An arginine on a loop of 4-hydroxyphenylacetate 3-monooxygenase reductase component stands out at the site explored here: in the starting complex, it forms salt bridges with glutamates on the binder. The site also takes in polar loops, strands bearing aromatic side chains and a proline-rich stretch near the N-terminus.

The target sequence: MTSENTDRPSPPVPSEVGEGLKAAFRAHPAGVAIITAMTPDGPVGLTASSVASVAVDPAAIVFSVTRATGSAGAILSAGSFVVHLIDDEHSALAQSFAVSGAERFTPEQGWGALPTGEPYLREARAAMRGHTMTTVAVGSSTVVVAEIDEVLLGRPGRPLVYLDRRFHTLAQDPD

The starting design, a helical minibinder of 78 residues: SEADKKELAKYEDAFAFILEFFAFGDSPELVKEFGDLAKEVKSPKVLLEFLEAAAEMQNLDAWEAALKVYDEKFPDAN

The predicted pose of the binder on its target:
């Protein structure tokens, strides 16, 4: 393997619509969740900010993943996964998925497993086990519509929110 | 190559986390983390994947951070 130097991607060329979309969503609060699955090679997980409710009958939610590689790809291929709605106590845990080589899925972090095998965060505000109903590709992203098979309600807590390019939590009482 | 794919796999979870937030919520802190991960990369082909990912997300700051690392680590393959 000699020189491979000419395959650089071009610099991104921002579109006016794309920049406007980013600006609009900067101040739009997004709830933070952790999605987990078990694979033959071990547990996987990712932090998501796109989880939304879709329907009650069938019980369905939606989320998207930005690239279908690594843990995201494994979750897309899994027979089932768990979506955890988390609180501010889990901010460091949610961010640990950005750290290469970090320990993951330890009992000290609060992880156990469901009888079906998926990593389960017992202290989450809610955990929803589900499976893919359908997916839609949008550029490099994939939208997943999931049917929920089981809901485990956890302890009440203040949701973890991504807003203004930072993790936040909600005030106890509204102004 | 297989060696390059194996190296890229080491970063995939961190990469997925950072990319999840790049499209709609990137921050100077996340751009810095992206650049710091790029500094750990040994293969120029793997580092080009970082550049490609930043371009896919239309994130010029992250692209420039990875390019700076690429140019520093592999200043001339010719």
């Amino acid at each position: 393997m000699t020189s491979e130097n000419t395959d650089r991607p071009s610099p991104p060329v921002p579109s006016e619509v794309g920049e406007g979309l980013k600006a609009a969503f900067r101040a739009h609060p997004a709830g933070v969740a952790i999605i987990t699955a078990m694979t033959p090679d071990g547990p996987v997980g990712l932090t998501a900010s796109s989880v939304a409710s879709v329907a009650v009958d069938p019980a369905a939610i939606v989320f998207s993943v930005t690239r279908a590689t690594g843990s995201a790809g494994a979750i897309l291929s899994a027979g089932s996964f768990v979506v955890h709605l988390i609180d501010d106590e889990h901010s460091a845990l949610a961010q640990s998925f950005a750290v290469s080589g970090a320990e993951r899925f330890t009992p000290e972090q609060g992880w156990g497993a469901l009888p079906t095998g998926e990593p389960y965060l017992r202290e989450a505000r809610a955990a929803m086990r589900g499976h893919t109903m359908t997916t839609v590709a949008v550029g490099s992203s994939t939208v997943v519509v999931a049917e929920i098979d089981e809901v485990l309600l956890g302890r009440p807590g203040r949701p973890l929110v991504y807003l203004d390019r930072r993790f936040h939590t909600l005030a106890q009482d509204p102004d | 190559s297989e060696a390059d794919k194996k190296e890229l796999a080491k970063y995939e979870d961190a990469f997925a986390f950072i990319l999840e937030f790049f499209a709609f919520g990137d921050s100077p802190e996340l751009v810095k983390e992206f650049g710091d991960l790029a500094k750990e990369v040994k293969s120029p082909k793997v580092l080009l994947e970082f550049l490609e990912a930043a371009a896919e997300m239309q994130n010029l700051d992250a692209w420039e951070a990875a390019l700076k690392v690429y140019d520093e680590k592999f200043p001339d393959a010719n």

Every structure and binding effect described here is computed, not measured. Each round mutates the current lead, the best design up to that point.

## Round 1: L19S

Binder residue L19, in helix 1, rests against the target's T66 and R67. The L19S variant is predicted to be better able to bind, and it becomes the current lead. Serine stays against T66 and adds a backbone hydrogen bond to it, while the binder's E12 and F15 gain contacts with the target's T69 and R67, respectively. A smaller side chain may let the helix settle against this loop.

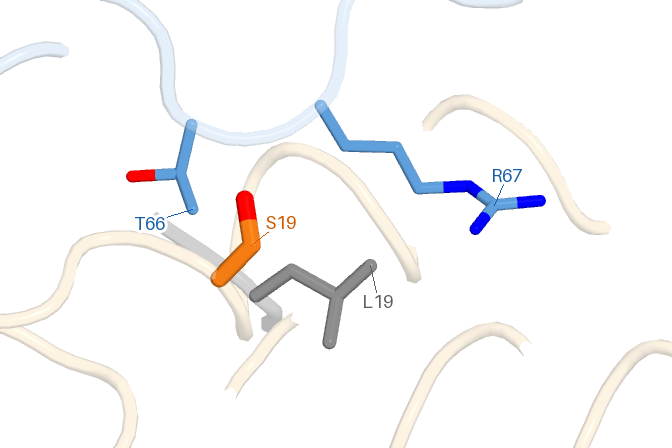
L19S beside target T66 and R67, with the old side chain in gray, the new one in orange and target residues in blue. Only one of the repeated predictions is pictured each time, with dashes for its possible hydrogen bonds; the discussion ignores those that don't recur across predictions.

## Round 2: S19Y

The same serine, hydrogen-bonded to the target's T66, now becomes tyrosine. Predicted binding with S19Y worsens, so serine stays. Tyrosine touches T66 and hydrogen-bonds to R67, but the binder's F15 loses its contact with that arginine. As with leucine, bulk here seems to interfere with a neighbor.

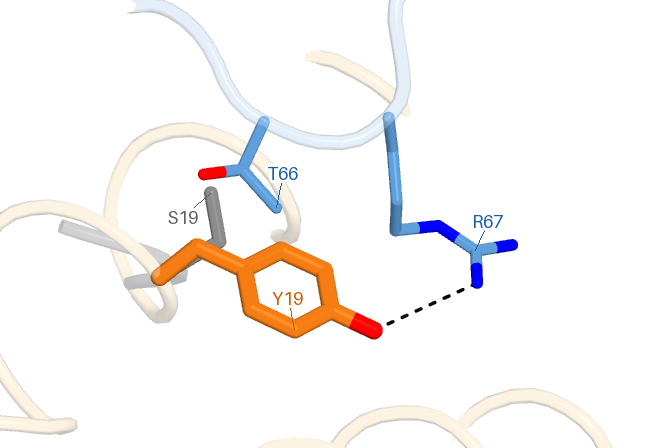
S19Y with target T66 and R67.

## Round 3: F17I

The binder's F17 lies among the target's T47, Q95, A98 and F167. Introduced into the current lead, F17I gives a lower computed affinity and is dropped. Of those partners, isoleucine keeps only A98. It is hydrophobic too, but probably lacks the reach and flat face needed to span this surface.

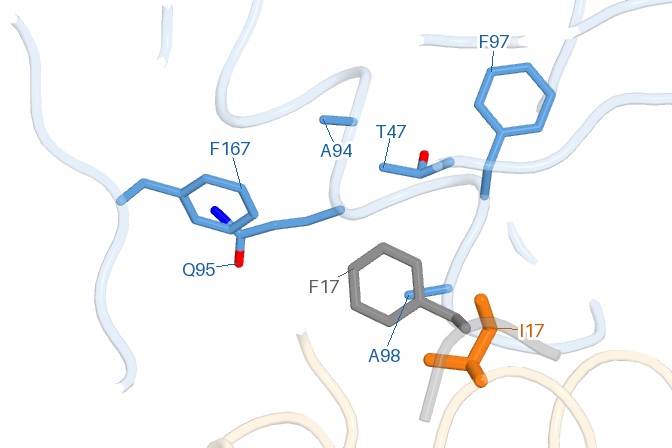
F17I among target T47, Q95, F97, A98 and F167.

## Round 4: E12D+L48Q

The binder's E12 forms a salt bridge with the target's R67, hydrogen-bonds to T69 and touches G70. L48, in binder helix 3, leans on the target's R8. With E12D+L48Q, the binder is expected to hold the target less firmly, and neither mutation is kept. The shorter aspartate touches T69 and G70 without either polar link, and glutamine only grazes the target's P9. Either change could be responsible.

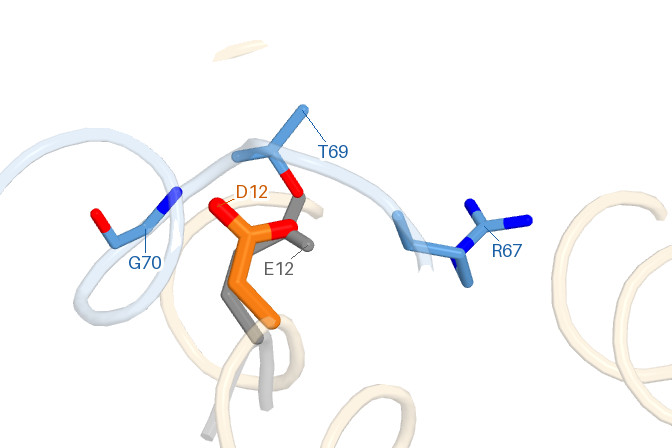
E12D near target R67, T69 and G70.

## Round 5: F15W

The binder's F15 sits against the target's R67. The binder bearing F15W is predicted to stick less well than the current lead, so phenylalanine remains. Tryptophan hardly meets R67, and the binder's E12 and F17 lose contacts as well. Aromatic rings often pair well with arginine, but this larger one may not fit the space.

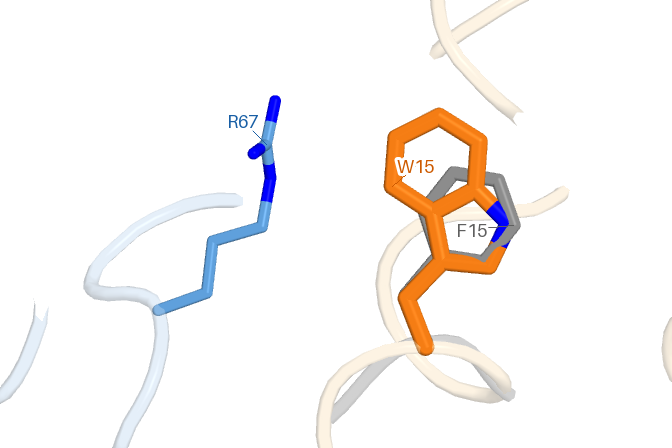
F15W beside target R67.

## Round 6: F21Y+E49Y

In the current lead, F21 has no consistent target contact, and E49, in helix 3, just brushes the target's R67. Introducing F21Y+E49Y produces a loss in modelled binding, and both are set aside. Y21 meets the target's T47, S49, Y162 and F167, while Y49 hydrogen-bonds to R67. The binder's F15 loses its contact with R67, which may offset these gains, though the contacts give no clear explanation.

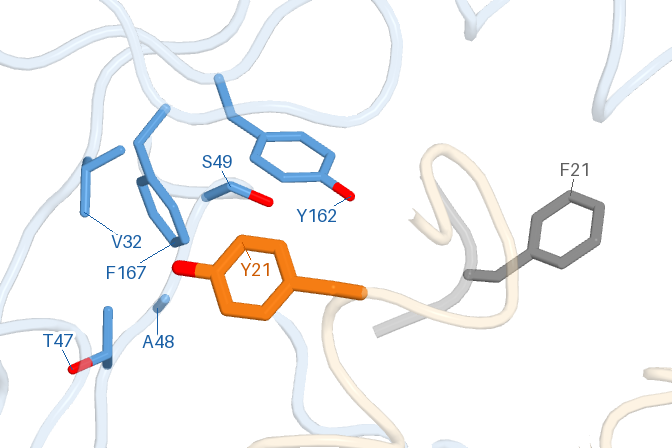
F21Y among target T47, S49, Y162 and F167, with the old binder laid onto the new pose.

## Round 7: E20L

E20, on binder helix 1, touches the target's A48. The E20L variant is predicted to be less able to bind, so glutamate stays. Leucine keeps A48 and adds the target's T47, so lost contacts do not explain the result. One possibility is that this spot prefers a side chain capable of hydrogen bonding.

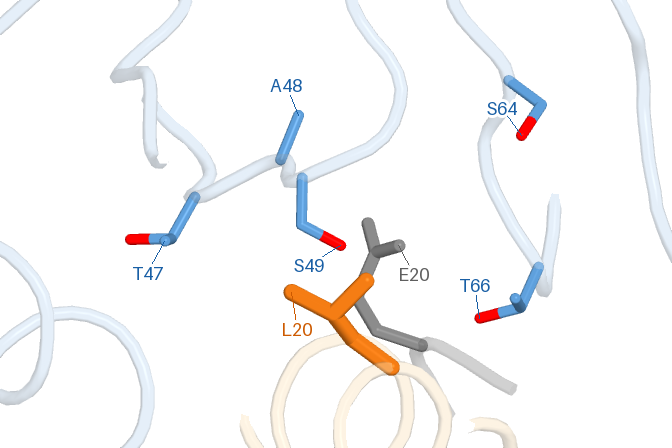
E20L with target T47, A48, S49, S64 and T66.

## Round 8: A23K

The binder's A23, also in helix 1, makes no lasting contact with the target. Computed binding with A23K improves greatly, and the mutation joins L19S in the current lead. Lysine reaches the target's T66, and the binder's E12 settles against the target's T69. Length and positive charge may both help, but these modest new contacts do not fully account for so large a gain.

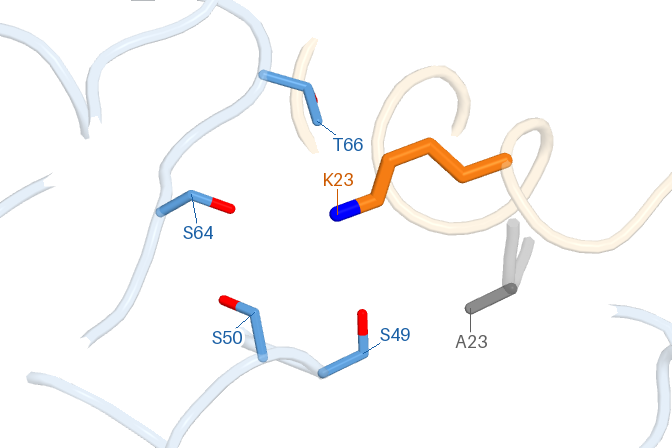
A23K near target S49, S50, S64 and T66, with the old binder laid onto the new pose.

## Round 9: A14L+Q58R

The binder's A14 lightly touches the target's A98, while its loop residue Q58 makes a backbone hydrogen bond to the target's K22. Together, A14L+Q58R give a reduced predicted affinity and are discarded. Both positions keep those contacts, but the binder's D26 loses a salt bridge to K22, and its S19 loses a hydrogen bond to the target's T66. Crowding by leucine or a positive charge near K22 could be the cause.

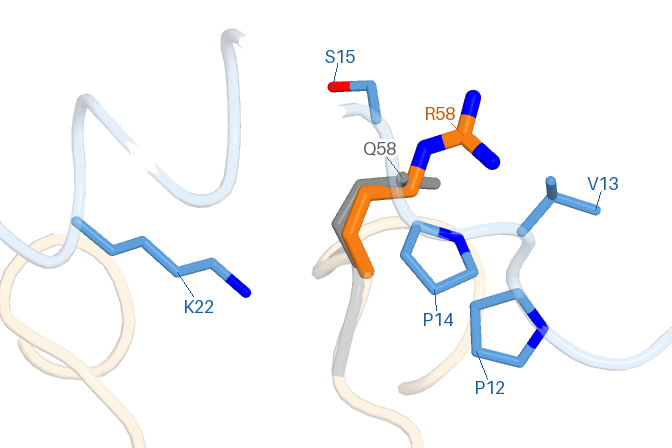
Q58R beside target P12, V13, P14, S15 and K22.

## Round 10: A16E+E33Q

A16 in binder helix 1 skims the target's T66 and R67, and E33 in helix 2 skims the target's A98. With A16E+E33Q, the binder is modelled as holding the target more firmly, and both mutations enter the current lead.

E16 nestles against the target's V65, T66 and A72, hydrogen-bonding to the backbone of T66 and R67 and to the T66 side chain. Q33 hydrogen-bonds to the backbone of A98. A carboxylate suits a loop's exposed NH groups, and an amide can donate to a carbonyl, so both may contribute.

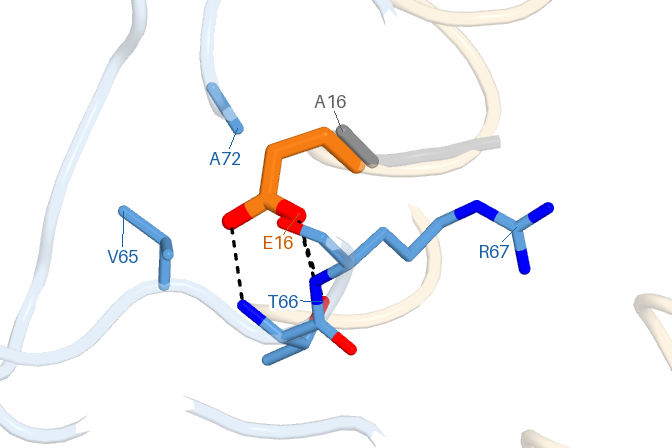
A16E among target V65, T66, R67 and A72.

## Round 11: D13Y+Q58E

The binder's D13 hydrogen-bonds to the backbone and side chain of the target's S71 and forms a salt bridge with R104. Its Q58 bonds through the backbone to the target's K22. The binder bearing D13Y+Q58E is expected to stick far worse than the current lead, which stands. Tyrosine touches the target's F97 and R104 but gives up the aspartate's polar network, whereas E58 keeps its bond. That points toward D13Y, although the pair does not isolate it.

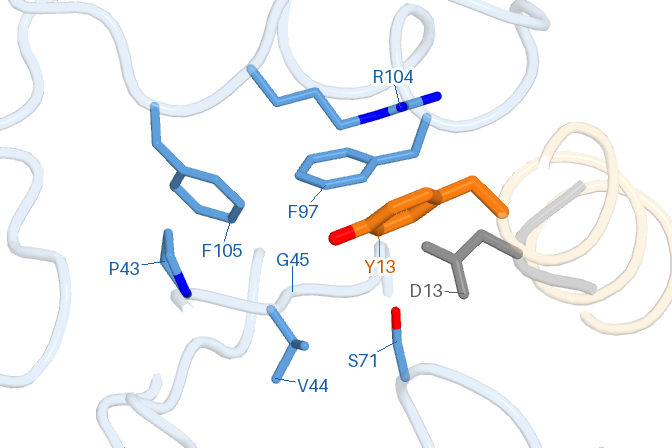
D13Y with target S71, F97, R104 and F105.

## Round 12: A14I

The binder's A14 now rests on the target's A98. Introduced into the current lead, A14I produces a loss in predicted binding and is not kept. Isoleucine extends to the target's S100, but the binder's K10 and Y11 both lose their contacts with that serine. Alanine probably leaves room for its neighbors, which would also fit the earlier result involving leucine.

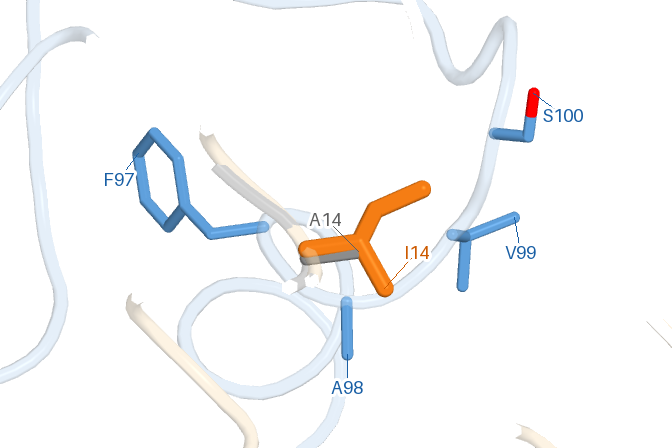
A14I beside target F97, A98, V99 and S100.

## Round 13: F21M+F24H

In this lead, F21 lies against the target's T47, S49, Y162 and F167, and F24 against the target's F25, A30, S49 and Y162. The F21M+F24H variant is predicted to be about as able to bind, and the current lead is unchanged. Methionine retains only Y162, while histidine keeps most of the old ring's partners and hydrogen-bonds to S49. The new bond may balance the lost packing, or both changes may matter little.

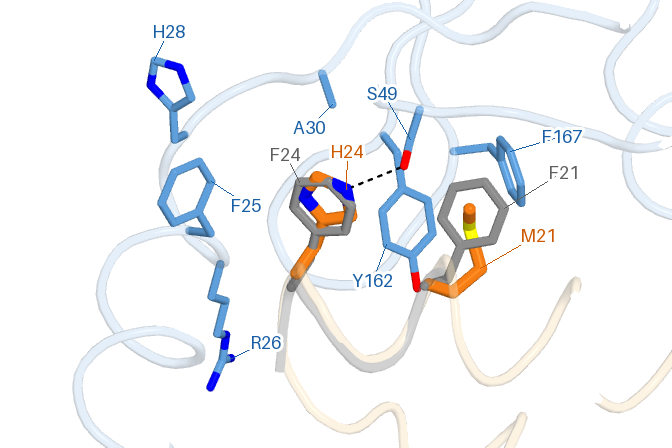
F21M+F24H among target F25, A30, S49, Y162 and F167.

## Round 14: Q58D

The binder's Q58, linked by its backbone to the target's K22, now changes alone. Modelled binding with Q58D roughly holds, and glutamine is retained. Aspartate preserves the bond and touches the target's P14, but sits near the like charge of the target's E19. A backbone contact plausibly depends little on the side chain.

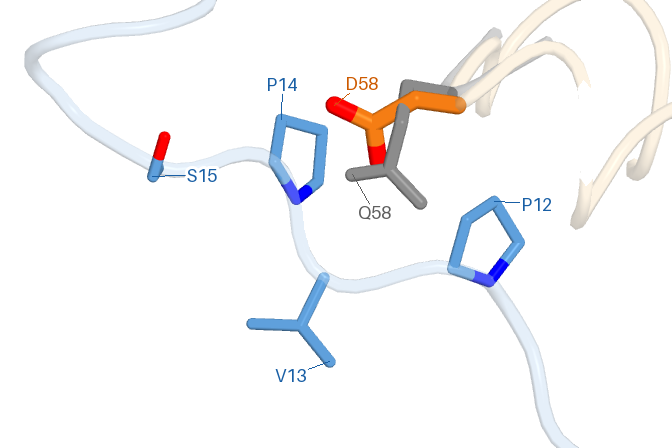
Q58D alongside target P12, V13, P14 and S15.

## Round 15: F15M

The binder's F15 still lies against the target's R67. Placed in the current lead, F15M gives a weaker computed affinity and is left out. Methionine makes only glancing contact with R67, and the binder's E12 loses its salt bridge to R67 and its hydrogen bond to the target's T69. Taken with tryptophan, this suggests that phenylalanine has the shape to support the contacts along this loop.

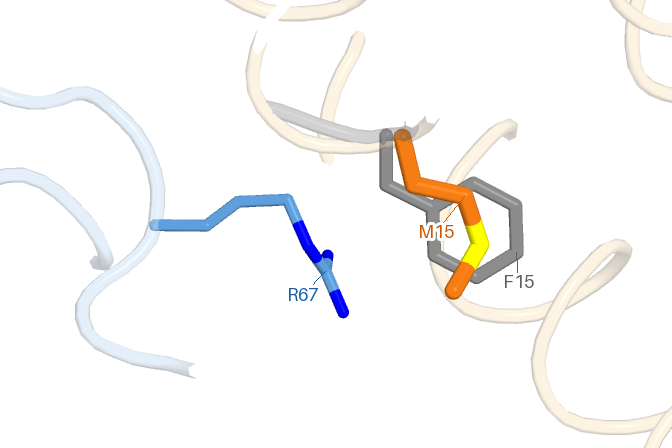
F15M beside target R67.

## Round 16: F17V+F21L

The binder's F17 and F21 share the target's T47 and F167, with F17 also reaching Q95 and A98, and F21 reaching S49 and Y162. With F17V+F21L, the binder is predicted to hold the target far less firmly, so both rings stay. Valine touches T47, F97 and A98, and leucine only Y162 and F167. Shrinking both probably leaves this surface underfilled. That agrees with F17I, though each mutation's share is unknown.

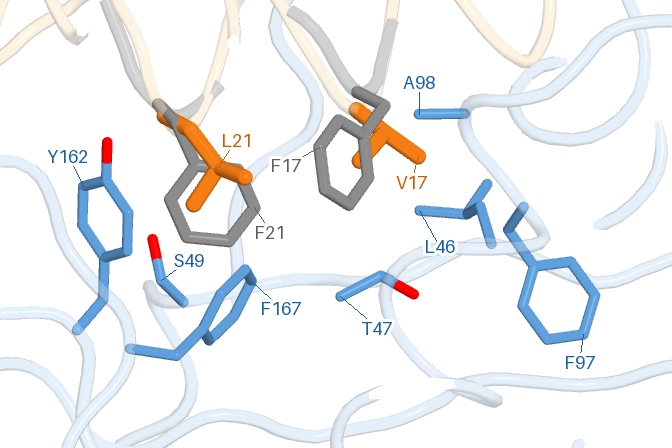
F17V+F21L among target T47, S49, F97, A98, Y162 and F167.

## Round 17: K23E

The binder's K23 leans on the target's T66. The binder bearing K23E is expected to stick worse than the current lead, and lysine is kept. Glutamate still touches T66, but the binder's E16 shifts its contacts along the target loop, losing V65 and the backbone of T66. Reach alone seems insufficient, and another negative charge on this acidic helix may disturb the fit.

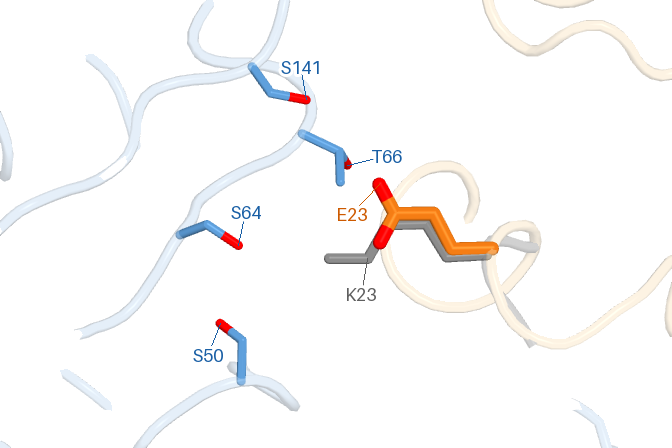
K23E near target S50, S64, T66 and S141.

## Round 18: E16W

The binder's E16 is tucked against the target's V65, T66 and A72, with hydrogen bonds to T66 and the R67 backbone. Introduced into the current lead, E16W produces a large loss in predicted binding and is rejected. Tryptophan instead touches R67 and hydrogen-bonds to the target's T69, while the binder's E12 and F15 lose their hold on R67. The bulky ring probably cannot replace a carboxylate against the backbone, and disrupts its neighbors too.

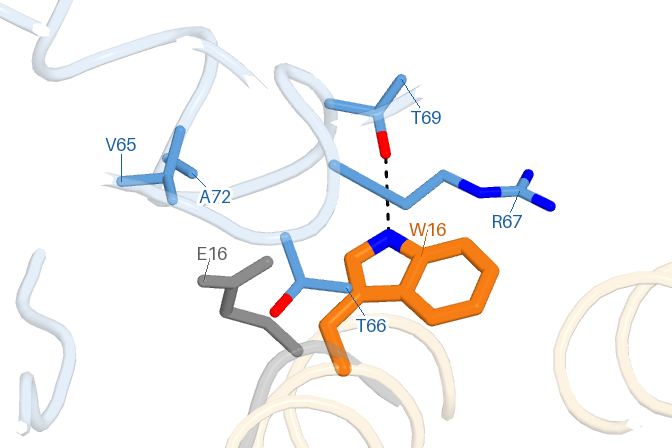
E16W among target V65, T66, R67, T69 and A72.

## Reading the interface

The best design overall carries A16E+L19S+A23K+E33Q and is predicted to bind far better than the start.

Its sequence: SEADKKELAKYEDAFEFISEFFKFGDSPELVKQFGDLAKEVKSPKVLLEFLEAAAEMQNLDAWEAALKVYDEKFPDAN

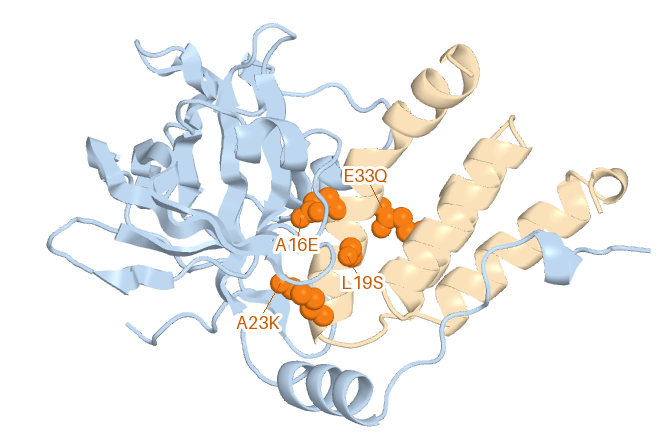
The whole final complex, with the target in pale blue, the binder in pale orange and side chains that differ from the start as orange spheres.

The predictions favor a binder whose first helix matches the target's loops with well-placed acids: E16 against the backbone of T66 and R67, D13 between S71 and R104, and E12 reaching R67 and T69. The evidence for D13 and E12 comes from paired mutations. Glutamate is also preferred to leucine at binder position 20, where it hydrogen-bonds to the target's S49 in the final model. Beside the target's T66, the favored choices are a small serine at 19 and a lysine at 23.

For packing, the predictions favor phenylalanine at binder position 15, against the target's R67, and at 17, across the target's T47, A98 and F167. Binder positions 21 and 24 allow some latitude, accepting methionine and histidine together, and 58 accepts aspartate. The binder's L51, L60 and W63 cover the target's N-terminal prolines, though their contribution is untested.

The changes to avoid are extra bulk at binder positions 14 and 19, a large ring in place of the acid at 16 and probably 13, a smaller branched side chain at 17, and a negative charge at 23. On this target, a side chain that adds contacts of its own often still lowers predicted binding when its neighbors lose theirs.